Target, a GTP-binding protein: MQGTTRDAIDTPYAYEDQEYVIIDTAGMRKKGKIYETTEKYSVLRALRAIERSDVVLVVLNAEEGIQEQDKKIAGYAHEAGKAVVIVVNKWDAIEKDEKTMNVFTQQIREHFLFLDYAPIIFVSANTKQRVHQILPIIQRVSENHAMRIQSSILNEVIEDSVARNPAPTDKGRRLRIYYATQVAIKPPTFVVFVNEPELMHFSYERFLENRIRETFDFEGTPIRLITRARA

Starting binder, a 120-residue nanobody: DVQLVESGGGLVQPGGSLRLSCAASGDVSNIYSTGWYRQAPGKQRELVATIITSGFIKYADSVKGRFTISRDNAKNTVYLQMNSLRPEDTAVYYCNAFLRGPGRVWTVYWGQGTLVTVSS

Structure prediction before any mutation:
């Protein structure tokens, strides 16, 4: 066992009234009971840091690949509604060609299906400067995380989407969307007022989300759709 | 790929001025942001200034009011005008560029750096 601990590091940063947290599990090494105990505490600490942050940096090590802890922590960040950036560290330690980058990118997208919105950035091995190296991306996803869109444009997108792909009928009933409005940021949250919320199936909700993302640049942020009955 | 070449460093007395240039070549159409960073001996590399495609600019607190970043799109060059230079501004100055690729995959390119020395 090394004489130093290399647990997942949750380092909060503040920049222009935004809070960032770095979740770096790439330095963790399993070593008997010590790693089991440290891993449990590191995960719990990471979850708490995620709850208090606006932007989560999920750091992957190019040499070690994607670990189960990475997926667990990234899933929590997504469910907590945080902006997410995927950072691939130590890329210069791998033989660099375009084919290798594409393969690793595909592996990331396959392992983190729920994070399609998250940008991926490949950086060198200098881990102490990760935040300074990627501040423009952090700013971009933070701005998208707090973005408000006009209700008139949102409703145009939804109306066009329904016209192109009407909701399926369910036992003789069809979902009718009356209007939508944005009710929150961090993450952008939209209420969709409908005739009957039970008719909003998951696949149709995903379709509407994808249509919204085609029009508005929500890179790096989850978005939420809440279905409500019209009074 | 993008190549970045810094120029304009040198020796200057306190209170003097220098203008750094960062010339970009290659696939420059995808550059989202260009920034200046500096690293003094024994110190960590730190942000000096950034400019993004929209024209939005950020400065480090230590250089606000003294340094000005600007962009010439026709020459694909970003400048750092450094006025009222102090000995603590002595560092190697690096530029970088962030490129947004397909599939939300971002890459960063760095120049080789240009030395600025401020001393009497």
């Amino acid at each position: 066992m090394q004489g130093t601990t290399r647990d997942a590091i949750d380092t909060p940063y503040a920049y222009e009234d935004q809070e960032y947290v770095i979740i770096d599990t790439a330095g963790m090494r399993k070593k008997g009971k010590i790693y089991e105990t440290t891993e449990k505490y590191s995960v719990l600490r990471a979850l708490r840091a995620i709850e208090r942050s606006d932007v989560v940096l999920v750091v992957l090590n190019a040499e070690e690949g994607i670990q189960e802890q990475d997926k667990k922590i990234a899933g929590y960040a997504h469910e907590a509604g945080k902006a997410v950036v995927i950072v691939v560290n130590k890329w210069d330690a791998i033989e660099k060609d375009e084919k290798t980058m594409n393969v690793f990118t595909q592996q990331i997208r396959e392992h983190f299906l729920f994070l399609d919105y998250a940008p991926i950035i490949f950086v060198s091995a200098n881990t102490k400067q990760r935040v300074h190296q990627i501040l423009p991306i952090i700013q971009r996803v933070s701005e998208n995380h707090a973005m408000r869109i006009q209700s008139s444009i949102l409703n145009e997108v939804i109306e066009d989407s329904v016209a192109r792909n009407p909701a399926p009928t369910d036992k003789g009933r069809r979902l009718r969307i009356y209007y939508a409005t944005q009710v929150a940021i961090k993450p952008p949250t939209f209420v969709v007022f409908v005739n009957e919320p039970e008719l909003m199936h998951f696949s149709y909700e995903r379709f509407l989300e994808n249509r919204i993302r085609e029009t508005f640049d929500f890179e790096g942020t989850p978005i939420r759709l809440i279905t409500r009955a019209r009074a | 790929d993008v190549q970045l070449v810094e120029s304009g460093g040198g020796l200057v007395q306190p209170g003097g001025s220098l203008r750094l240039s960062c010339a970009a070549s290659g696939d420059v159409s995808n550059i989202y942001s260009t920034g200046w960073y500096r690293q003094a001996p024994g110190k960590q590399r730190e942000l000096v200034a950034t400019i993004i495609t929209s024209g939005f600019i950020k400065y480090a607190d230590s250089v606000k009011g003294r340094f000005t970043i600007s962009r010439d799109n026709a020459k694909n060059t970003v400048y750092l005008q450094m006025n009222s230079l102090r000995p603590e501004d002595t560092a190697v100055y690096y530029c970088n560029a962030f490129l947004r690729g397909p599939g939300r995959v971002w890459t960063v390119y760095w120049g080789q750096g240009t030395l600025v020395t401020v001393s009497s």

Residues are numbered sequentially along each chain, not by an antibody scheme. Nothing was measured in a laboratory: every structure and outcome came from computational prediction.

The site centered on a target strand, Ile120 to Phe122, and the neighboring helical stretch from His132 to Arg140. Around these lay the target's Met101, Thr105 and Arg109, also helical, and its loop residues Asp116, Tyr117 and Glu219. The binder's third hypervariable loop, CDR3, made most of the starting contacts and paired with the strand through backbone hydrogen bonds. Each variant was compared with the parent sequence, meaning the best design up to that point.

## Variant 1: position 104

The first substitution was arginine 104 to glycine. The arginine had packed against the target's Tyr117 and Glu219, hydrogen-bonded to the backbones of Asp116 and Ile120, and sat near the like-charged Arg109. The change rendered the binder neither more nor less potent in the prediction and was not kept. Glycine retained only the backbone bond to Ile120, while the binder's Gln44 gained a hydrogen bond to the target's Gln129. Relief from charge repulsion may have offset the lost contacts.

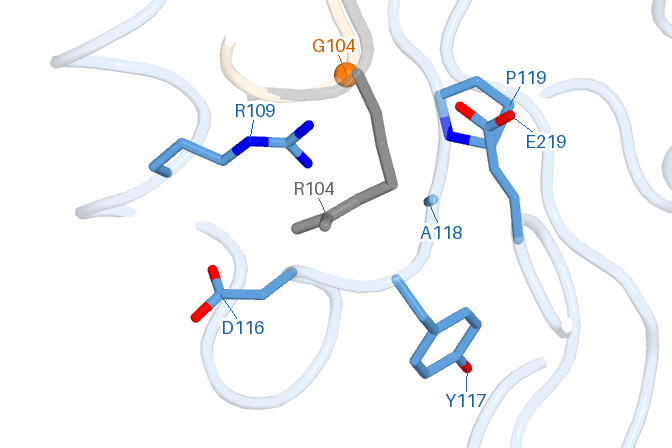
Arginine 104 to glycine near Arg109, Asp116, Tyr117 and Glu219, with the old side chain gray, the new one orange and target residues blue. Only one of the repeated predictions is pictured each time, with dashes for its possible hydrogen bonds; only those that persist from model to model count as bonds in the text.

## Variant 2: position 107

Threonine 107, which rested against the target's Met101, was changed to alanine. The computed verdict was a loss. Alanine made no lasting contact and the binder shifted, suggesting that threonine had helped seat the loop in this pose.

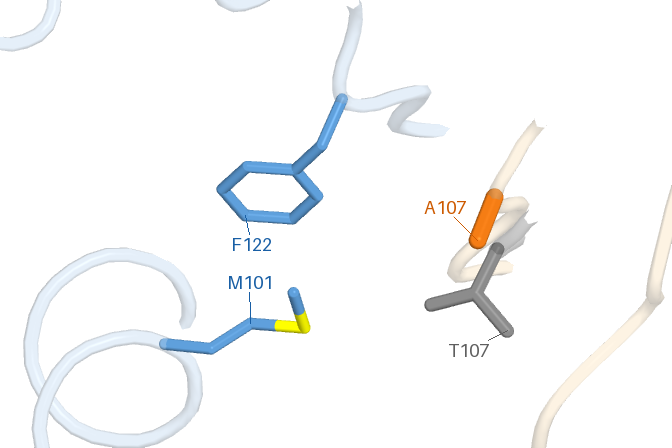
Threonine 107 to alanine, with target Met101 and Phe122.

## Variant 3: position 33

Serine 33 in CDR1, which lay against the target's Pro136, became glycine. Relative to the parent sequence, predicted binding was about the same, and the parent stayed. The contact disappeared, so it had probably contributed little.

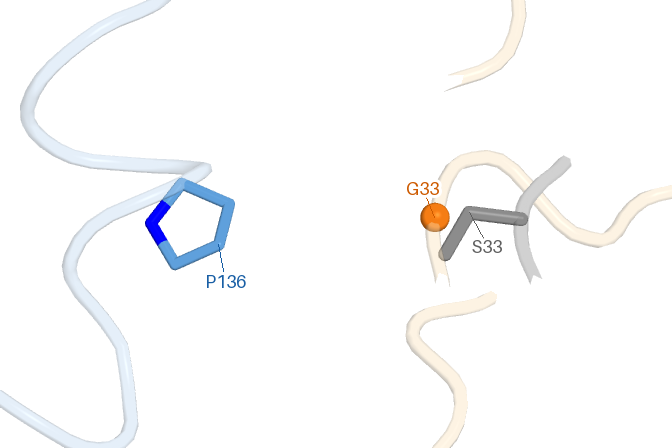
Serine 33 to glycine, with target Pro136.

## Variant 4: position 108

Valine 108, which only grazed the target's Phe122, was changed to tyrosine. When this substitution was introduced, predicted binding was greatly weakened. No reliable pose emerged, perhaps because the large ring could not fit between the target's strand and helix.

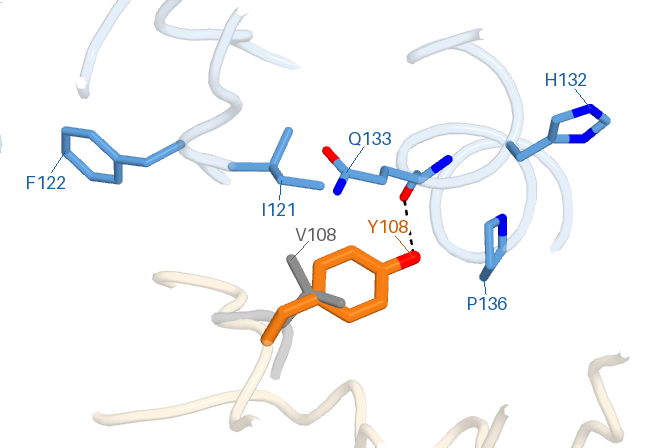
Valine 108 to tyrosine, with target Ile121, Phe122, Gln133 and Pro136.

## Variant 5: position 105

Valine 105, packed against the target's Thr105 and Phe122, became proline. Carrying it, the binder formed a far weaker predicted interaction than its parent. The complex could not be modelled with confidence. Proline restricts the backbone and may have distorted the strand pairing made by the binder's residues 104 and 106 on either side.

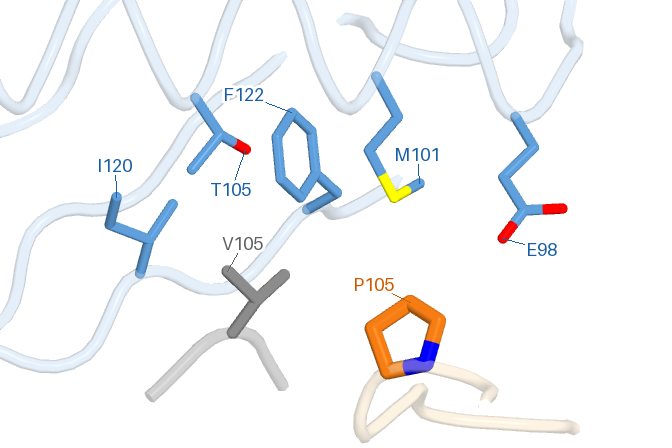
Valine 105 to proline, laid onto the parent's pose, with target Met101, Thr105, Ile120 and Phe122.

## Variant 6: position 100

Arginine 100 was changed to leucine. It had formed a salt bridge with the target's Glu219 while lying near the like-charged Arg140. The substitution rendered the binder much less potent in the prediction. No dependable pose remained, suggesting that the salt bridge outweighed the repulsion and that a hydrophobic side chain suited this charged patch poorly.

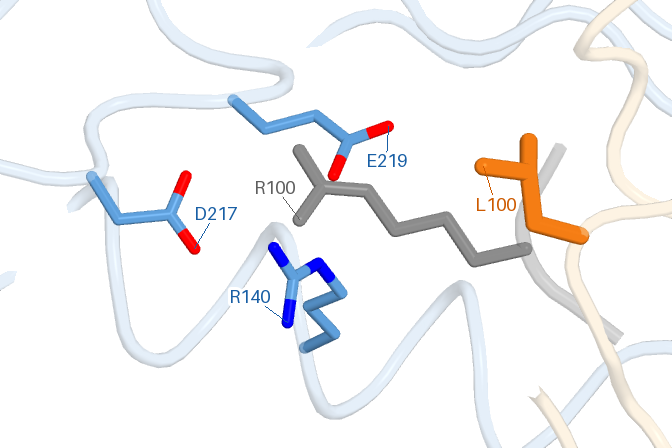
Arginine 100 to leucine, laid onto the parent's pose, with target Arg140, Asp217 and Glu219.

## Variant 7: position 104

Arginine 104, which reached the target's Asp116, Tyr117 and Glu219, became aspartate. The predicted verdict was a loss. The binder's placement became uncertain. Since glycine had been tolerated, the likely problem was the new negative charge near two acidic target residues.

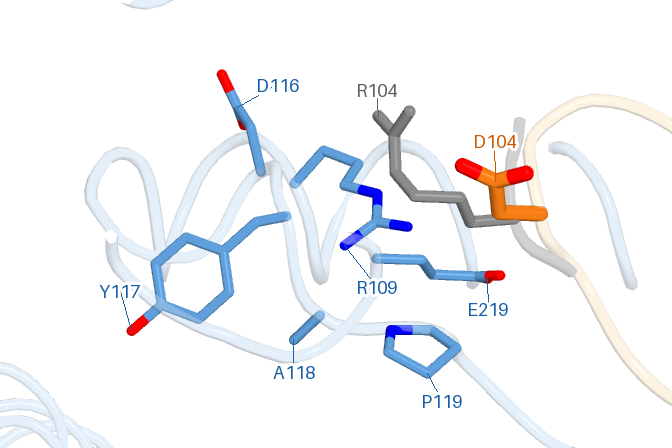
Arginine 104 to aspartate, with target Arg109, Asp116, Tyr117 and Glu219.

## Variant 8: position 101

Glycine 101, which had no consistent target contact, was changed to tyrosine. Relative to the parent sequence, this variant was predicted to bind far better, and it became the new parent.

The tyrosine packed against the target's Met101, as did the binder's Val105, and the binder's Tyr32 gained a hydrogen bond to the target's Arg140. A few contacts lapsed, including that of the binder's Thr107 with Met101. An aromatic ring suits methionine's flexible, nonpolar side chain, and replacing glycine may also have stiffened the loop.

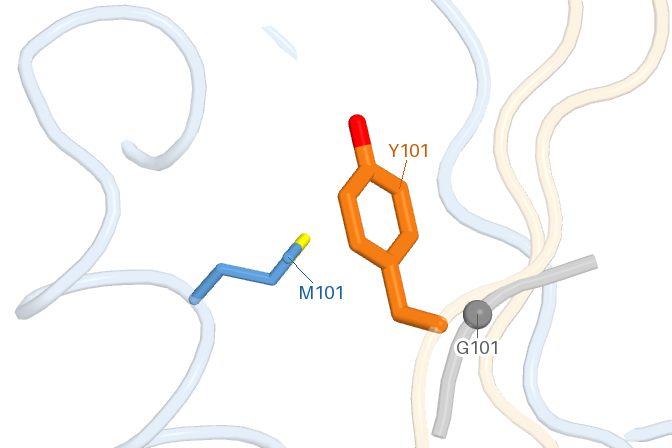
Glycine 101 to tyrosine, with target Met101.

## Variant 9: positions 98 and 104

This variant combined phenylalanine 98 to histidine with arginine 104 to serine. The phenylalanine had covered the target's Ile121, Ile134, Pro136 and Ile137, and the arginine now had a salt bridge to Asp116. When both substitutions were introduced, predicted binding was weakened.

Histidine hydrogen-bonded to the target's Gln133 backbone but lost Ile121 and Ile134. Serine hydrogen-bonded to Glu219 but lost Asp116, Tyr117 and Pro119. Either set of losses could have been responsible.

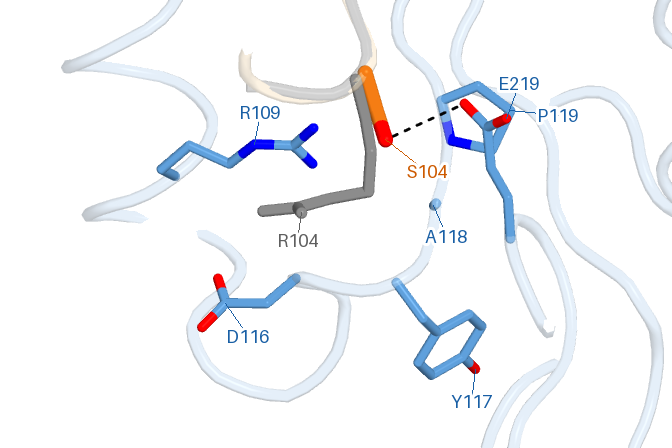
Arginine 104 to serine, with target Asp116, Tyr117, Pro119 and Glu219.

## Variant 10: positions 103 and 104

Glycine 103 to alanine was paired with arginine 104 to alanine. The glycine's backbone had hydrogen-bonded to the target's Arg109, and the arginine had spanned Asp116, Tyr117, Pro119 and Glu219. Carrying both, the binder formed a weaker predicted interaction than its parent.

The backbone bonds survived, but Ala104 no longer reached Asp116 or Tyr117. That may have mattered in this parent, although glycine had been tolerated earlier and the two substitutions were not separated.

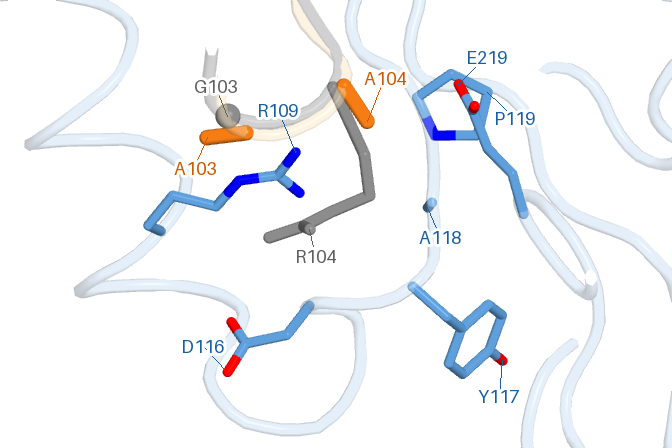
Arginine 104 to alanine and glycine 103 to alanine, with target Arg109, Asp116, Pro119 and Glu219.

## Variant 11: position 107

Threonine 107, now only brushing the target's Met101, Ile121 and Phe122, became arginine. This rendered the binder far less potent in the prediction. No trustworthy pose was found. In this parent's arrangement, a long, charged side chain may have had no room among those nonpolar residues.

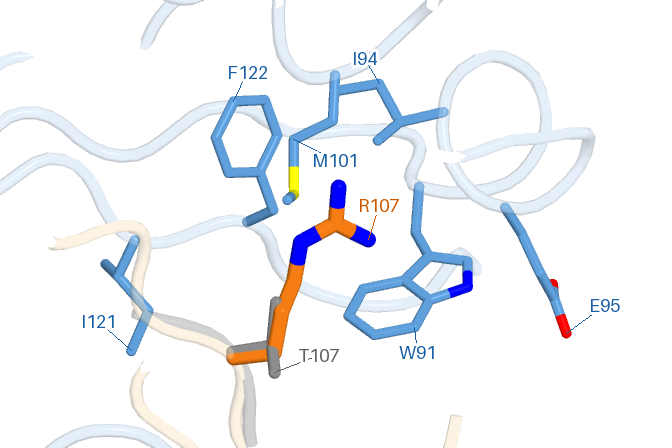
Threonine 107 to arginine, laid onto the parent's pose, with target Trp91, Met101, Ile121 and Phe122.

## Variant 12: position 109

Tyrosine 109, which had no persistent target contact, was changed to aspartate. The computed verdict was neutral, and the parent stayed. Aspartate also remained clear of the target, which probably explained the tolerance, although the binder's Tyr101 lost its packing on the target's Met101.

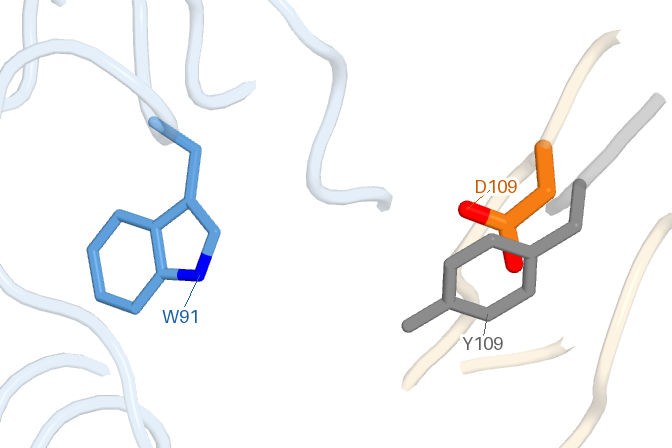
Tyrosine 109 to aspartate, with target Trp91.

## Variant 13: position 105

Valine 105, nestled against the target's Met101, Thr105 and Phe122, became methionine. Relative to the parent sequence, it was predicted to bind worse. Methionine kept those contacts and added the target's Asn102, so the contacts did not explain the loss. Valine's branched shape may have better supported an extended backbone.

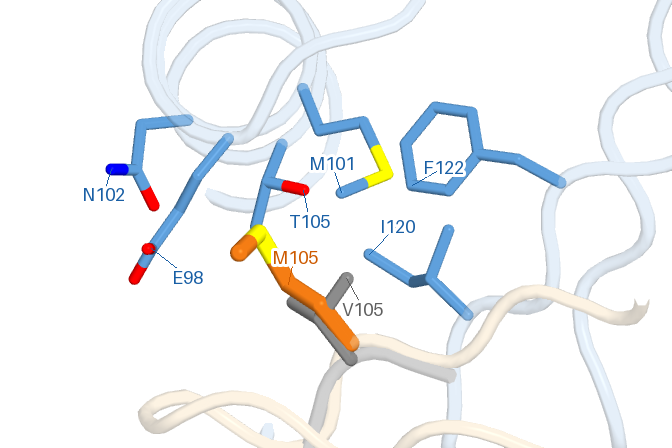
Valine 105 to methionine, with target Met101, Asn102, Thr105 and Phe122.

## Variant 14: position 98

Phenylalanine 98, lying on the target's Ile121, Ile134, Pro136 and Ile137, was changed to aspartate. When it was introduced, predicted binding was improved, and the variant became the parent sequence.

The binder shifted, and the aspartate formed a salt bridge with the target's Arg140. The binder's Ser33 replaced Tyr32 in hydrogen-bonding to Arg140, and its Val108 settled on the target's Ile137. The binder's Arg100 and Arg104 no longer sat close to target arginines. Better charge pairing probably more than repaid the lost aromatic packing.

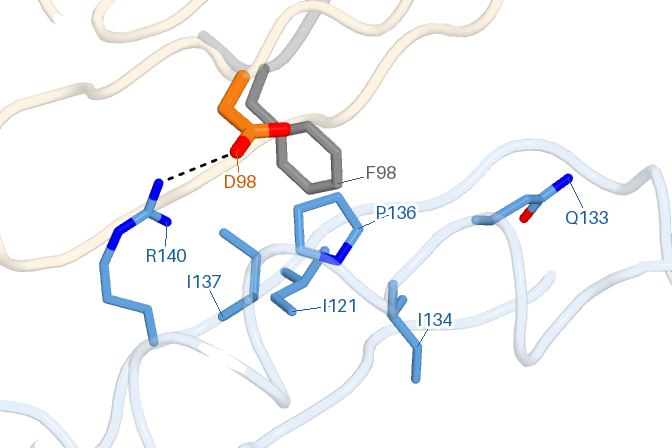
Phenylalanine 98 to aspartate, with target Ile121, Pro136, Ile137 and Arg140.

## Variant 15: positions 106 and 107

Tryptophan 106 to tyrosine was combined with threonine 107 to arginine. The tryptophan had packed against the target's Pro119, Ile137, Arg140 and Glu219, with a backbone bond to Ile120; the threonine had no stable contact. Carrying both, the binder formed a stronger predicted interaction than its parent, and both were carried forward.

Tyrosine kept the backbone bond and most of the packing, and added hydrogen bonds to Arg140 and Glu219, a charged pair well suited to its hydroxyl. Arg107 just skimmed the target's Met101. The binder's framework also gained contacts, Tyr37 with the target's Pro136 and Gln44 with its Tyr15. Neither substitution was tested alone in this parent, but the earlier shift in pose may have made room for the arginine.

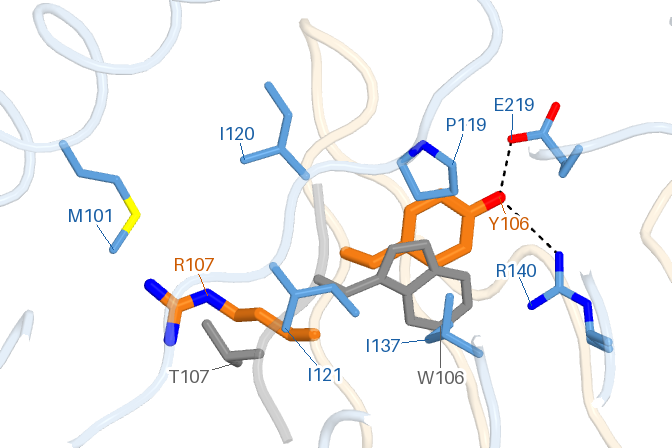
Tryptophan 106 to tyrosine and threonine 107 to arginine, with target Met101, Ile137, Arg140 and Glu219.

## Variant 16: positions 104 and 108

Arginine 104 to lysine was paired with valine 108 to histidine. The arginine had packed on the target's Tyr117 and formed a salt bridge with Glu219, while the valine touched Gln133, Pro136 and Ile137. Together the substitutions rendered the binder less potent in the prediction.

Lysine kept the salt bridge but lost Tyr117, and histidine retained only Ile137. Framework hydrogen bonds to the target's Pro136 and Tyr15 also disappeared. Poorer packing at either position could have caused the loss.

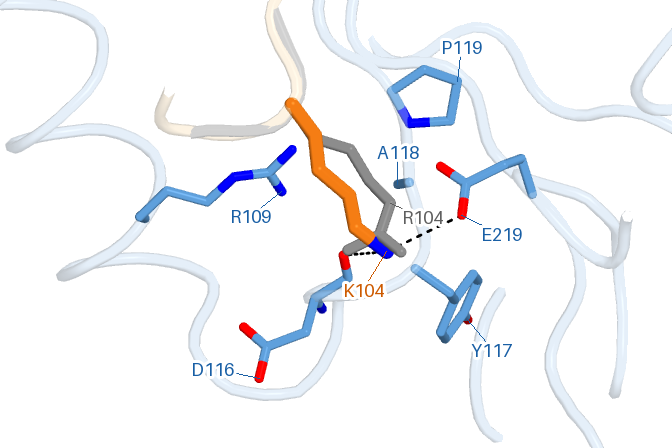
Arginine 104 to lysine, with target Asp116, Tyr117 and Glu219.

## Variant 17: position 103

Glycine 103, whose backbone hydrogen-bonded to the target's Arg109, became tyrosine. The predicted verdict was neutral, and the substitution was not kept. Tyrosine preserved that bond and lay against the target's Thr105, Gln106 and Arg109. The position evidently had room, but packing on this polar surface seemed to add little.

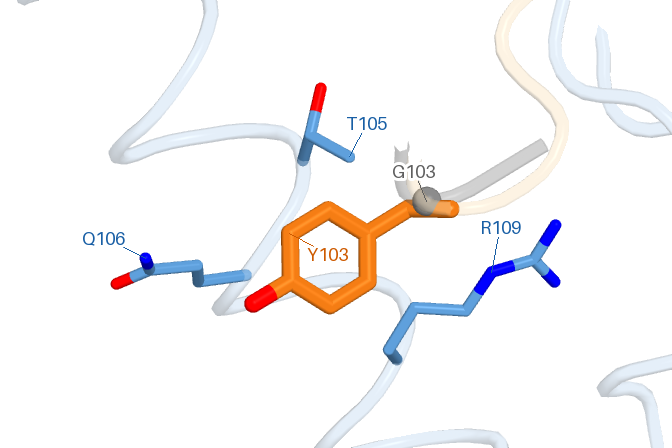
Glycine 103 to tyrosine, with target Thr105, Gln106 and Arg109.

## What the predictions favored

The best design was variant 15, which carried glycine 101 to tyrosine, phenylalanine 98 to aspartate, tryptophan 106 to tyrosine and threonine 107 to arginine. It was predicted to bind far better than the starting nanobody, with a confidently modelled interface.

Final sequence: DVQLVESGGGLVQPGGSLRLSCAASGDVSNIYSTGWYRQAPGKQRELVATIITSGFIKYADSVKGRFTISRDNAKNTVYLQMNSLRPEDTAVYYCNADLRYPGRVYRVYWGQGTLVTVSS

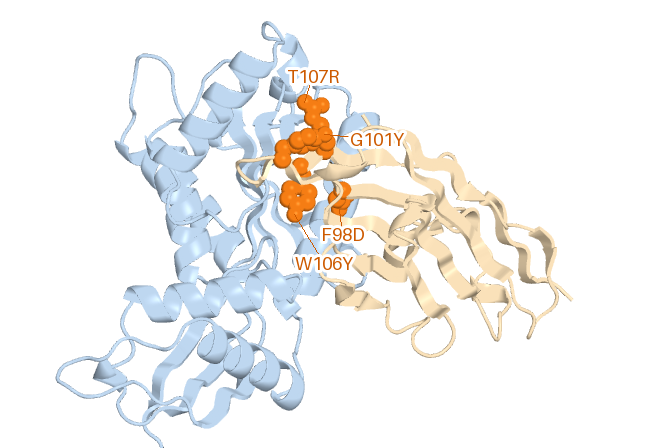
The final complex, with the target pale blue, the binder pale orange and side chains that differ from the start as orange spheres.

The predictions favored a CDR3 whose residues 104 and 106 paired with the backbone of the target's Ile120, surrounded by matched charges: aspartate at binder position 98 for the target's Arg140, and arginines at 100 and 104 for its Glu219. Tyrosine at 106 bridged those two target residues, though it was only tested together with Arg107. Tyrosine at 101 gave the one large gain, yet its contact with the target's Met101 did not persist, so it may also have acted through loop shape.

Compact, nonpolar valines suited binder positions 105 and 108, facing the target's Phe122 and its Pro136 and Ile137, respectively. In the final pose, the binder's Phe56 also covered the target's Met147, Ile149 and Phe216, a contact that no variant probed.

The changes to avoid were proline or methionine at binder position 105, a bulky ring at 108, a negative charge at 104 and leucine in place of Arg100. Positions 33, 103 and 109 tolerated the single substitutions tried, while the response at 107 depended on the surrounding sequence and probably on the pose.